Changing a minibinder against phosphohistidine phosphatase SixA

Target, SixA from unclassified Ignavibacteria: MNLYLIRHGDAEPISPTKSDHKRELTPKGKGSIRKAAEGWKKIIKSFDIIAASPLTRAVQTAEIIVEVFNYKEKVITDKRITSGAKFEDFKDFIKSFDEDVIAIVGHEPDMSRHLSALVSSSGSYVEFKKGSIAKIKFEGKVRASGGTLEFLIPSELFK

Starting binder, 64 residues: MEKFSEVEEYPGKDVRIEYRYEGGRYTLSIYSRDGKKLAAAVATDEEDFKKILSVVKEYLEKRR

Computed backbone of the complex, before any changes:
Amino acid sequence: MNLYLIRHGDAEPISPTKSDHKRELTPKGKGSIRKAAEGWKKIIKSFDIIAASPLTRAVQTAEIIVEVFNYKEKVITDKRITSGAKFEDFKDFIKSFDEDVIAIVGHEPDMSRHLSALVSSSGSYVEFKKGSIAKIKFEGKVRASGGTLEFLIPSELFK
Amino acid sequence: MEKFSEVEEYPGKDVRIEYRYEGGRYTLSIYSRDGKKLAAAVATDEEDFKKILSVVKEYLEKRR
């Protein structure tokens, strides 16, 4: 099973006129995600499941990935992968799928915390910047400390 | 133990890349001419790293 963790792209700052969950990707954020996803497509064949935090910026990030990969299914949203979700809920969400290749679009610090809980080694990792993608491989269903981090790539590699 | 380190210059993009393997880990970094780290990626699988490196080189080699 291959799990991909993706941090949403650059988003609007918090303002008095828009709630956090409604904050959208900036034009810069949309552009950088599209360029990154075009690069990912040369490394990753396809996704069986694309899921996102229900927050607007995560859904928008997932929708760009859908377009680039020509993904034919709907993006799945779930509260178990929203901002601040507990690791056990995140893990239970992923375990609900039998599909082999799953992408999750979410937030920091969640992505770093979930990555740390999933991998069997604690080696040095690069920062989980906006628009970054991590690949984690499991020899079965997702489980704590059962994964191998196969890569972590920031969007800045794809100009 | 096996390890390597390589540096490649891309003057048209005003950057250099440094990539290395040590202790089961591949690292790729992009630096500005002034030595500022602009981006870095890590991989632990050789095939994944080769694909990542190939894509990065392709992006850096594209010119008008």
């Amino acid at each position: 099973m291959n799990l991909y963790l993706i941090r949403h792209g650059d988003a609007e700052p918090i303002s008095p006129t828009k709630s956090d969950h409604k904050r959208e990707l900036t034009p810069k954020g949309k552009g950088s995600i599209r360029k990154a996803a075009e690069g990912w497509k040369k490394i990753i064949k396809s996704f069986d499941i694309i899921a996102a935090s229900p927050l607007t910026r995560a859904v928008q990030t997932a929708e760009i990935i859908v377009e680039v990969f020509n993904y034919k299914e709907k993006v799945i949203t779930d509260k178990r992968i929203t901002s601040g979700a507990k690791f056990e809920d995140f893990k239970d969400f992923i375990k609900s799928f039998d599909e082999d290749v799953i992408a999750i679009v979410g937030h920091e610090p969640d992505m770093s915390r979930h990555l740390s809980a999933l991998v069997s080694s604690s080696g040095s990792y690069v920062e989980f910047k906006k628009g970054s993608i991590a690949k984690i491989k499991f020899e079965g269903k997702v489980r704590a400390s059962g994964g191998t981090l196969e890569f972590l790539i920031p969007s800045e590699l794809f100009k | 133990m096996e390890k390597f380190s390589e540096v490649e210059e891309y003057p048209g993009k005003d950057v250099r890349i440094e990539y290395r393997y040590e202790g089961g880990r591949y690292t790729l970094s992009i630096y500005s001419r002034d030595g500022k780290k602009l981006a870095a990626a890590v991989a632990t699988d050789e095939e994944d790293f080769k694909k990542i490196l190939s894509v990065v080189k392709e992006y850096l080699e594209k010119r008008r």

The site combines a target strand spanning Leu149 to Ile153, nearby loops, and a helical patch that includes Lys42, Ile43, Leu157 and Phe158. The binder meets it mainly with its fourth strand, the following loop and its helix. All structures and binding outcomes here come from computation, not experiment. Each step is compared with the working design, the best so far.

Step 1. Problem: What follows from changing the binder's helix residue tyrosine 59 to arginine? Solution: Predicted affinity is essentially unchanged, and Tyr59 stays. Both side chains lie against target Phe158 and hydrogen-bond to the backbone of Lys35, while a second backbone bond moves from Gly39 to Phe158. Arginine's long chain apparently substitutes for the ring.

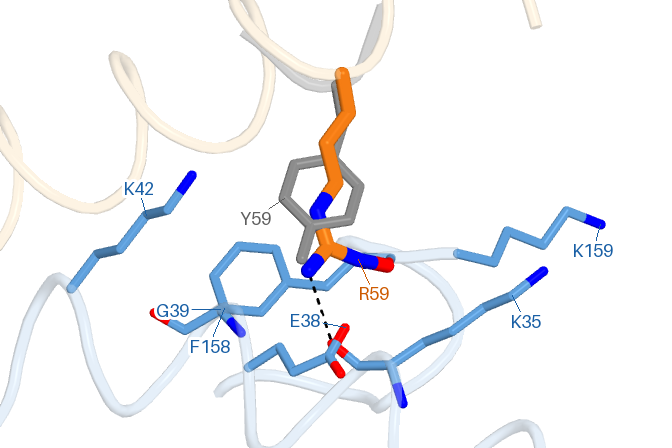
Tyrosine 59 (gray) to arginine (orange), with target residues including Lys35, Gly39 and Phe158 in blue. The close-ups each come from a single predicted structure, whose polar contacts are dashed; a bond that most other predictions lack is treated as absent in the text.

Step 2. Problem: How does alanine 40 to tyrosine, in the binder's fourth strand, fare? Solution: It is predicted to be severely damaging and is dropped. Ala40 only grazes target Pro154, and with tyrosine no reliable binding arrangement emerges. A bulky, rigid ring may not fit here.

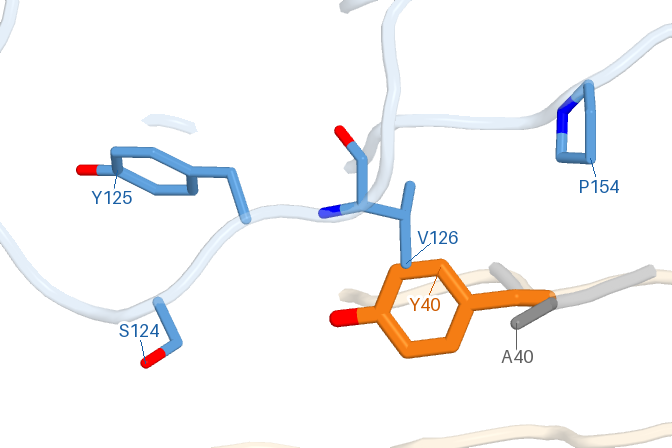
Alanine 40 to tyrosine, overlaid on the earlier pose, near target Ser124, Val126 and Pro154.

Step 3. Problem: What does threonine 44 to leucine do in the binder's loop? Solution: Predicted affinity decreases sharply, so Thr44 remains. Threonine hydrogen-bonds to the backbone of target Leu149, and its own backbone pairs with Glu150. The variant cannot be placed with confidence, possibly because leucine lacks the hydroxyl that helps anchor this loop.

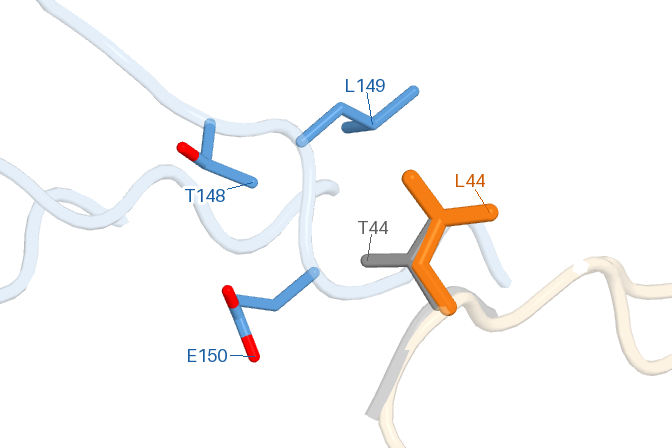
Threonine 44 to leucine, beside target Leu149 and Glu150.

Step 4. Problem: What happens with alanine 40 to glutamate? Solution: The variant is predicted to bind better and becomes the working design. Alanine brushes only target Pro154, whereas glutamate also brushes Leu152 and Leu157. Such faint contacts do not explain the gain.

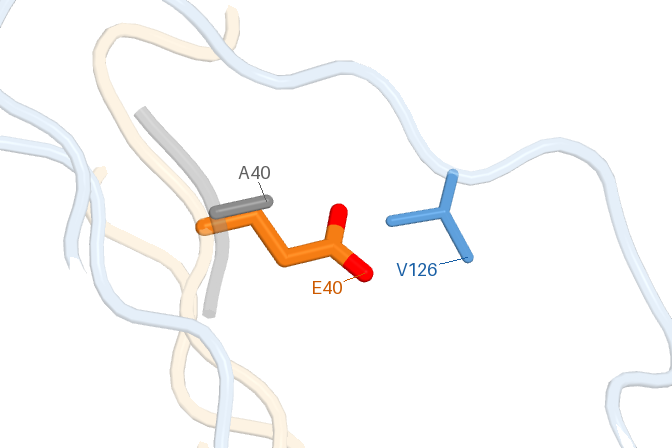
Alanine 40 to glutamate, with target Val126.

Step 5. Problem: What is the effect of valine 42 to phenylalanine together with alanine 43 to proline, both in the binder's loop? Solution: Predicted affinity increases, and both changes are carried forward. The binder shifts on the target. Val42 lay against target Leu152 and paired with its backbone; Phe42 instead rests on Leu149 and pairs with Glu150. Pro43 gives up alanine's contact with Phe151 and just skims Glu150. Binder Lys36 gains a salt bridge to Glu127, though it also nears the like-charged Lys129, and binder Lys37 meets Val126. Binder Ala39 loses Glu156 and Leu157, and Ala41 loses Ile153. The new strand alignment may fit better, but neither change can be credited alone.

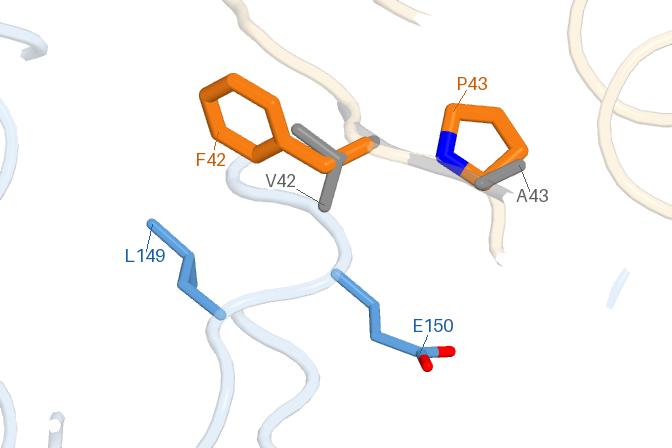
Valine 42 to phenylalanine and alanine 43 to proline, with the old binder overlaid on the new pose by target Leu149 and Glu150.

Step 6. Problem: How does the binder's strand respond to alanine 41 to glycine? Solution: The variant is predicted to bind far worse and is set aside. Ala41 now sits against target Phe151, while the glycine version finds no dependable pose. Removing the methyl group probably sacrifices that contact and loosens the strand.

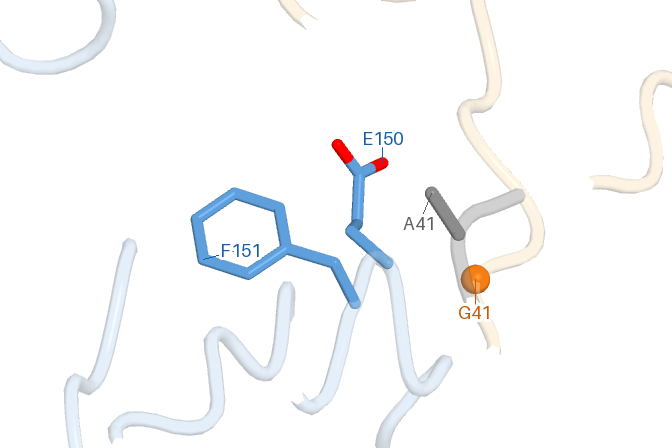
Alanine 41 to glycine, near target Glu150 and Phe151.

Step 7. Problem: What comes of leucine 38 to phenylalanine in the same strand? Solution: It is predicted to be tolerated, with no clear gain, so Leu38 stays. Leucine lightly touches target Val126 and Pro154; the ring settles against Pro154, Glu156 and Leu157. Meanwhile, binder Lys36 loses both its salt bridge to Glu127 and its proximity to Lys129. These effects may cancel.

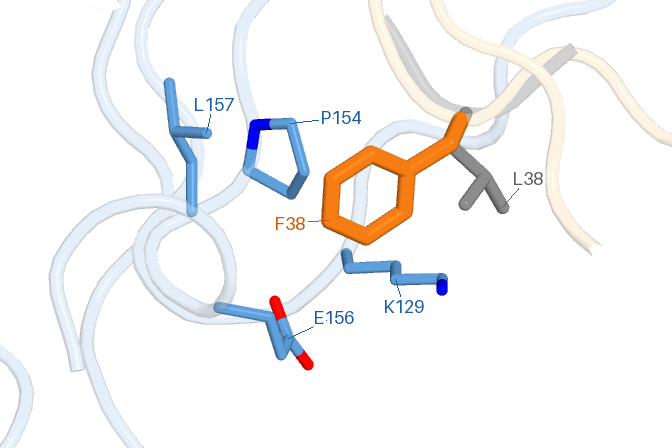
Leucine 38 to phenylalanine, with target Pro154, Glu156 and Leu157.

Step 8. Problem: What does tyrosine 59 to threonine do? Solution: Predicted affinity falls steeply, and the change is rejected. Tyrosine covers target Gly39, Leu157 and Phe158. Threonine keeps the latter two, meets Lys159 and hydrogen-bonds to the backbones of Leu157 and Lys159, but loses Gly39. Binder Lys51 also leaves Ile43. Since arginine was tolerated in the earlier pose, reach may matter more here than the ring itself.

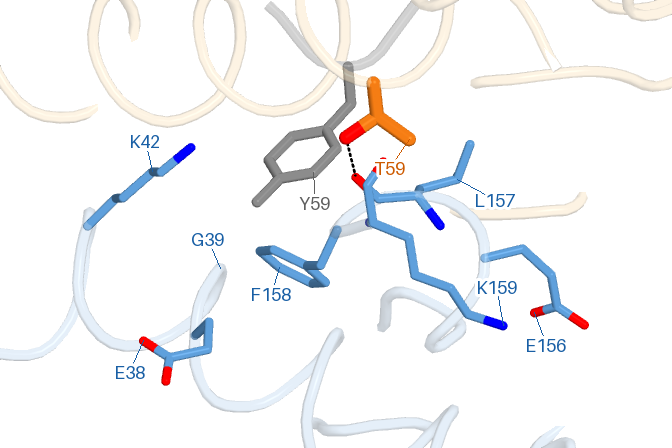
Tyrosine 59 to threonine, with target Gly39, Leu157, Phe158 and Lys159.

Step 9. Problem: How does alanine 41 to arginine fare? Solution: This change is predicted to be highly damaging and is discarded. Alanine's contact with target Phe151 gives way to an uncertain pose. A long, charged side chain probably cannot be accommodated against that aromatic surface.

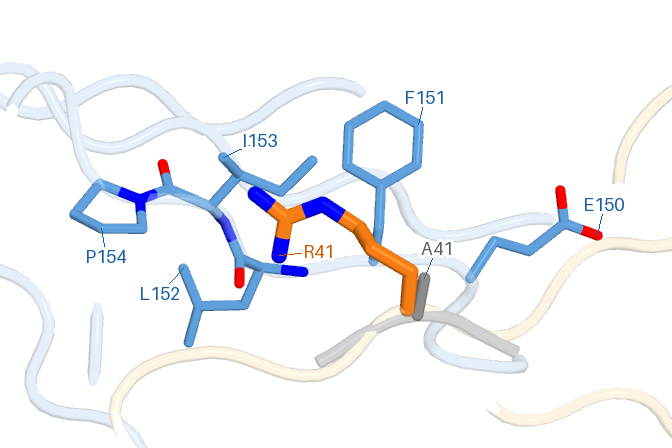
Alanine 41 to arginine, overlaid on the earlier pose, beside target Phe151 and Ile153.

Step 10. Problem: What follows from phenylalanine 42 to aspartate? Solution: The binder is predicted to bind much worse, so Phe42 is retained. The ring lies on target Leu149 while its backbone pairs with Glu150; aspartate yields no trustworthy placement. It likely forfeits nonpolar contact and brings negative charge close to Glu150.

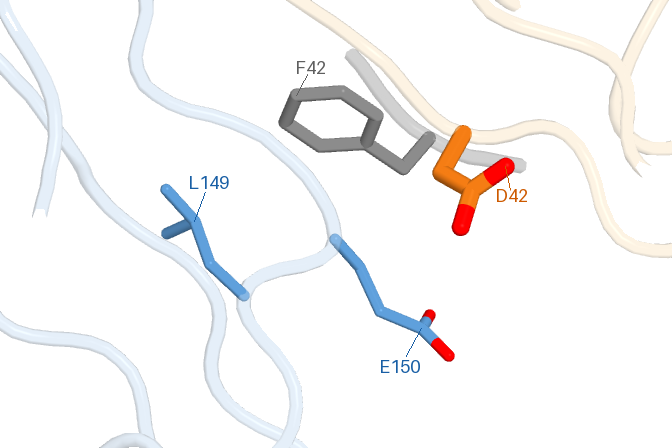
Phenylalanine 42 to aspartate, overlaid on the earlier pose, by target Leu149 and Glu150.

Step 11. Problem: What happens when glutamate 40 to isoleucine accompanies alanine 41 to isoleucine? Solution: Predicted affinity decreases greatly, and neither is kept. In the working design, Glu40 hydrogen-bonds to target Ser124, rests on Val126 and pairs with the Leu152 backbone. Ile40 preserves only the backbone bond. Ile41 adds Ile153 to the Phe151 contact, while binder Thr44 loses Glu150. Either change could contribute to the decline.

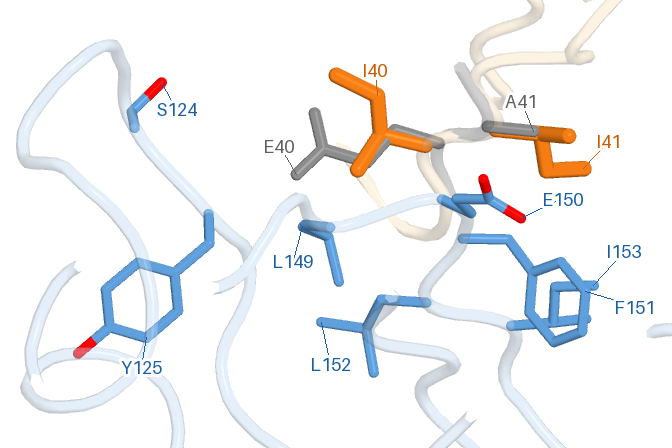
Glutamate 40 and alanine 41, each to isoleucine, with target Ser124, Phe151, Leu152 and Ile153.

Step 12. Problem: What about alanine 39 to aspartate with glutamate 40 to leucine? Solution: The pair is predicted to be very damaging and is dropped. Ala39 lightly touches target Val126, Leu152, Ile153 and Pro154, and the variant has no reliable pose. Aspartate may be unwelcome among these nonpolar neighbours, and leucine cannot replace glutamate's side-chain bond to Ser124, but the two effects cannot be separated.

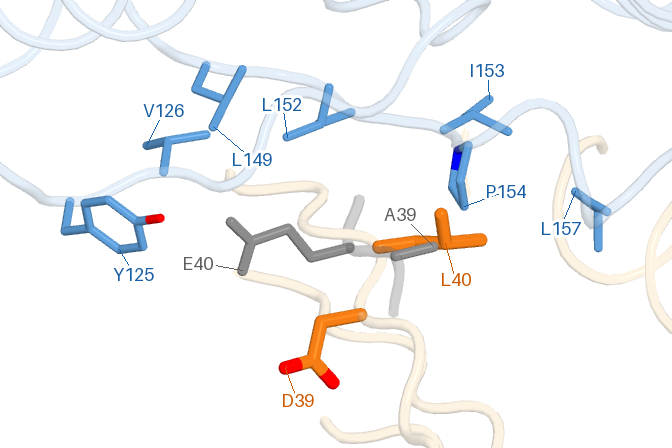
Alanine 39 to aspartate and glutamate 40 to leucine, near target Val126, Leu152, Ile153 and Pro154.

Step 13. Problem: What does glutamate 40 to valine do alone? Solution: The variant is predicted to bind worse, so Glu40 stays. Valine maintains the backbone pairing with target Leu152 but loses the Ser124 hydrogen bond and the Val126 contact. This suggests that glutamate's reach and polar tip are useful here.

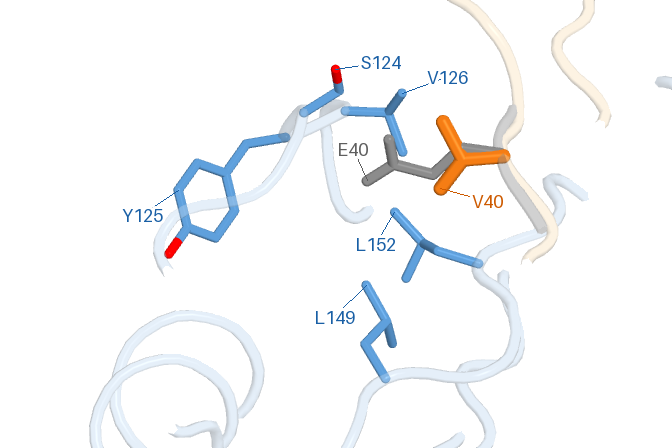
Glutamate 40 to valine, with target Ser124, Val126 and Leu152.

Step 14. Problem: What is the effect of arginine 64 to glutamine at the binder's C-terminus? Solution: It is predicted to be advantageous and joins the working design. Neither residue touches the target consistently, so the contacts leave this result unexplained.

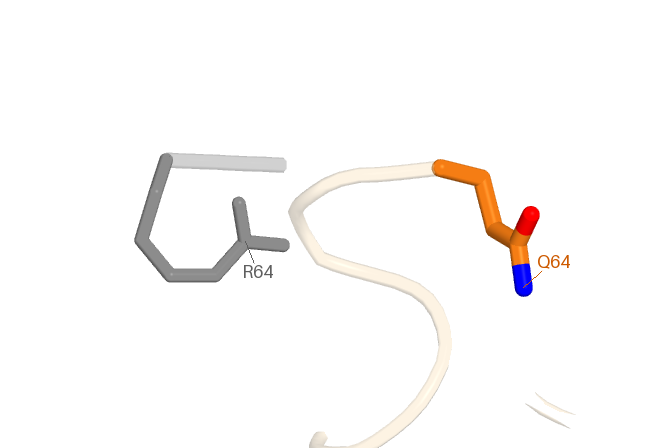
Arginine 64 to glutamine, with the old binder overlaid on the new pose and no target residue close enough to draw.

Step 15. Problem: How does aspartate 48 to asparagine, in the binder's helix, fare? Solution: Predicted affinity decreases, and Asp48 is kept. Aspartate sits near the like-charged target Glu150, whereas asparagine has no lasting target contact, and binder Glu40 gains packing against Ser124. Removing an apparent repulsion therefore does not help, and the contacts do not show why.

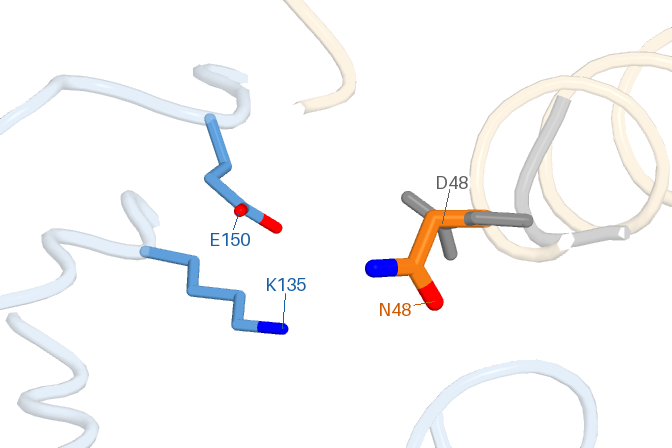
Aspartate 48 to asparagine, with target Lys135 and Glu150.

Step 16. Problem: What comes of valine 55 to alanine in the same helix? Solution: The variant is predicted to bind far worse and is not adopted. Valine nestles against target Lys42 and Ile43; with alanine, the pose becomes uncertain. A lone methyl group is probably too small to fill that space.

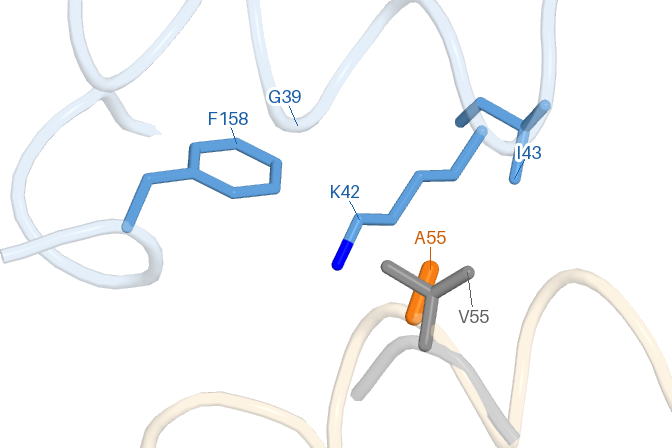
Valine 55 to alanine, overlaid on the earlier pose, near target Lys42 and Ile43.

The best design comes from step 14 and carries Glu40, Phe42, Pro43 and Gln64. It is predicted to bind far better than the starting binder, and its interface is modelled with confidence.

Final sequence: MEKFSEVEEYPGKDVRIEYRYEGGRYTLSIYSRDGKKLAEAFPTDEEDFKKILSVVKEYLEKRQ

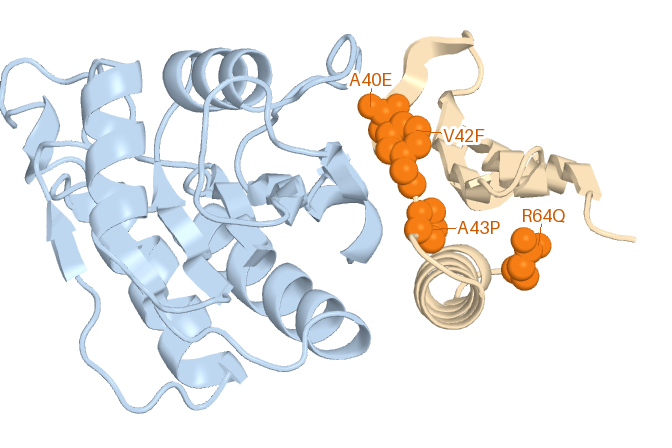
The final complex, with the target pale blue, the binder pale orange and side chains that differ from the start as orange spheres.

Against this target, the predictions favor a binder that pairs its backbone with target Glu150 and Leu152. Along that stretch they favor glutamate at binder position 40, reaching Ser124 and Val126; alanine at 41, against Phe151; and phenylalanine at 42, on Leu149, introduced together with Pro43. On the binder's helix, they favor valine at 55 against target Lys42 and Ile43, and a long side chain at 59 against Phe158. Binder Val56 and Leu60 cover Leu157, and salt bridges join binder Lys36 to Glu127 and binder Glu58 to Lys42, though these four positions are untested. Asp48 and Gln64 are preferred for unclear reasons.

The predictions disfavor tyrosine or valine at 40, glycine or arginine at 41, aspartate at 42, leucine at 44 (tested in the starting pose), and shortening the side chains at 55 or 59.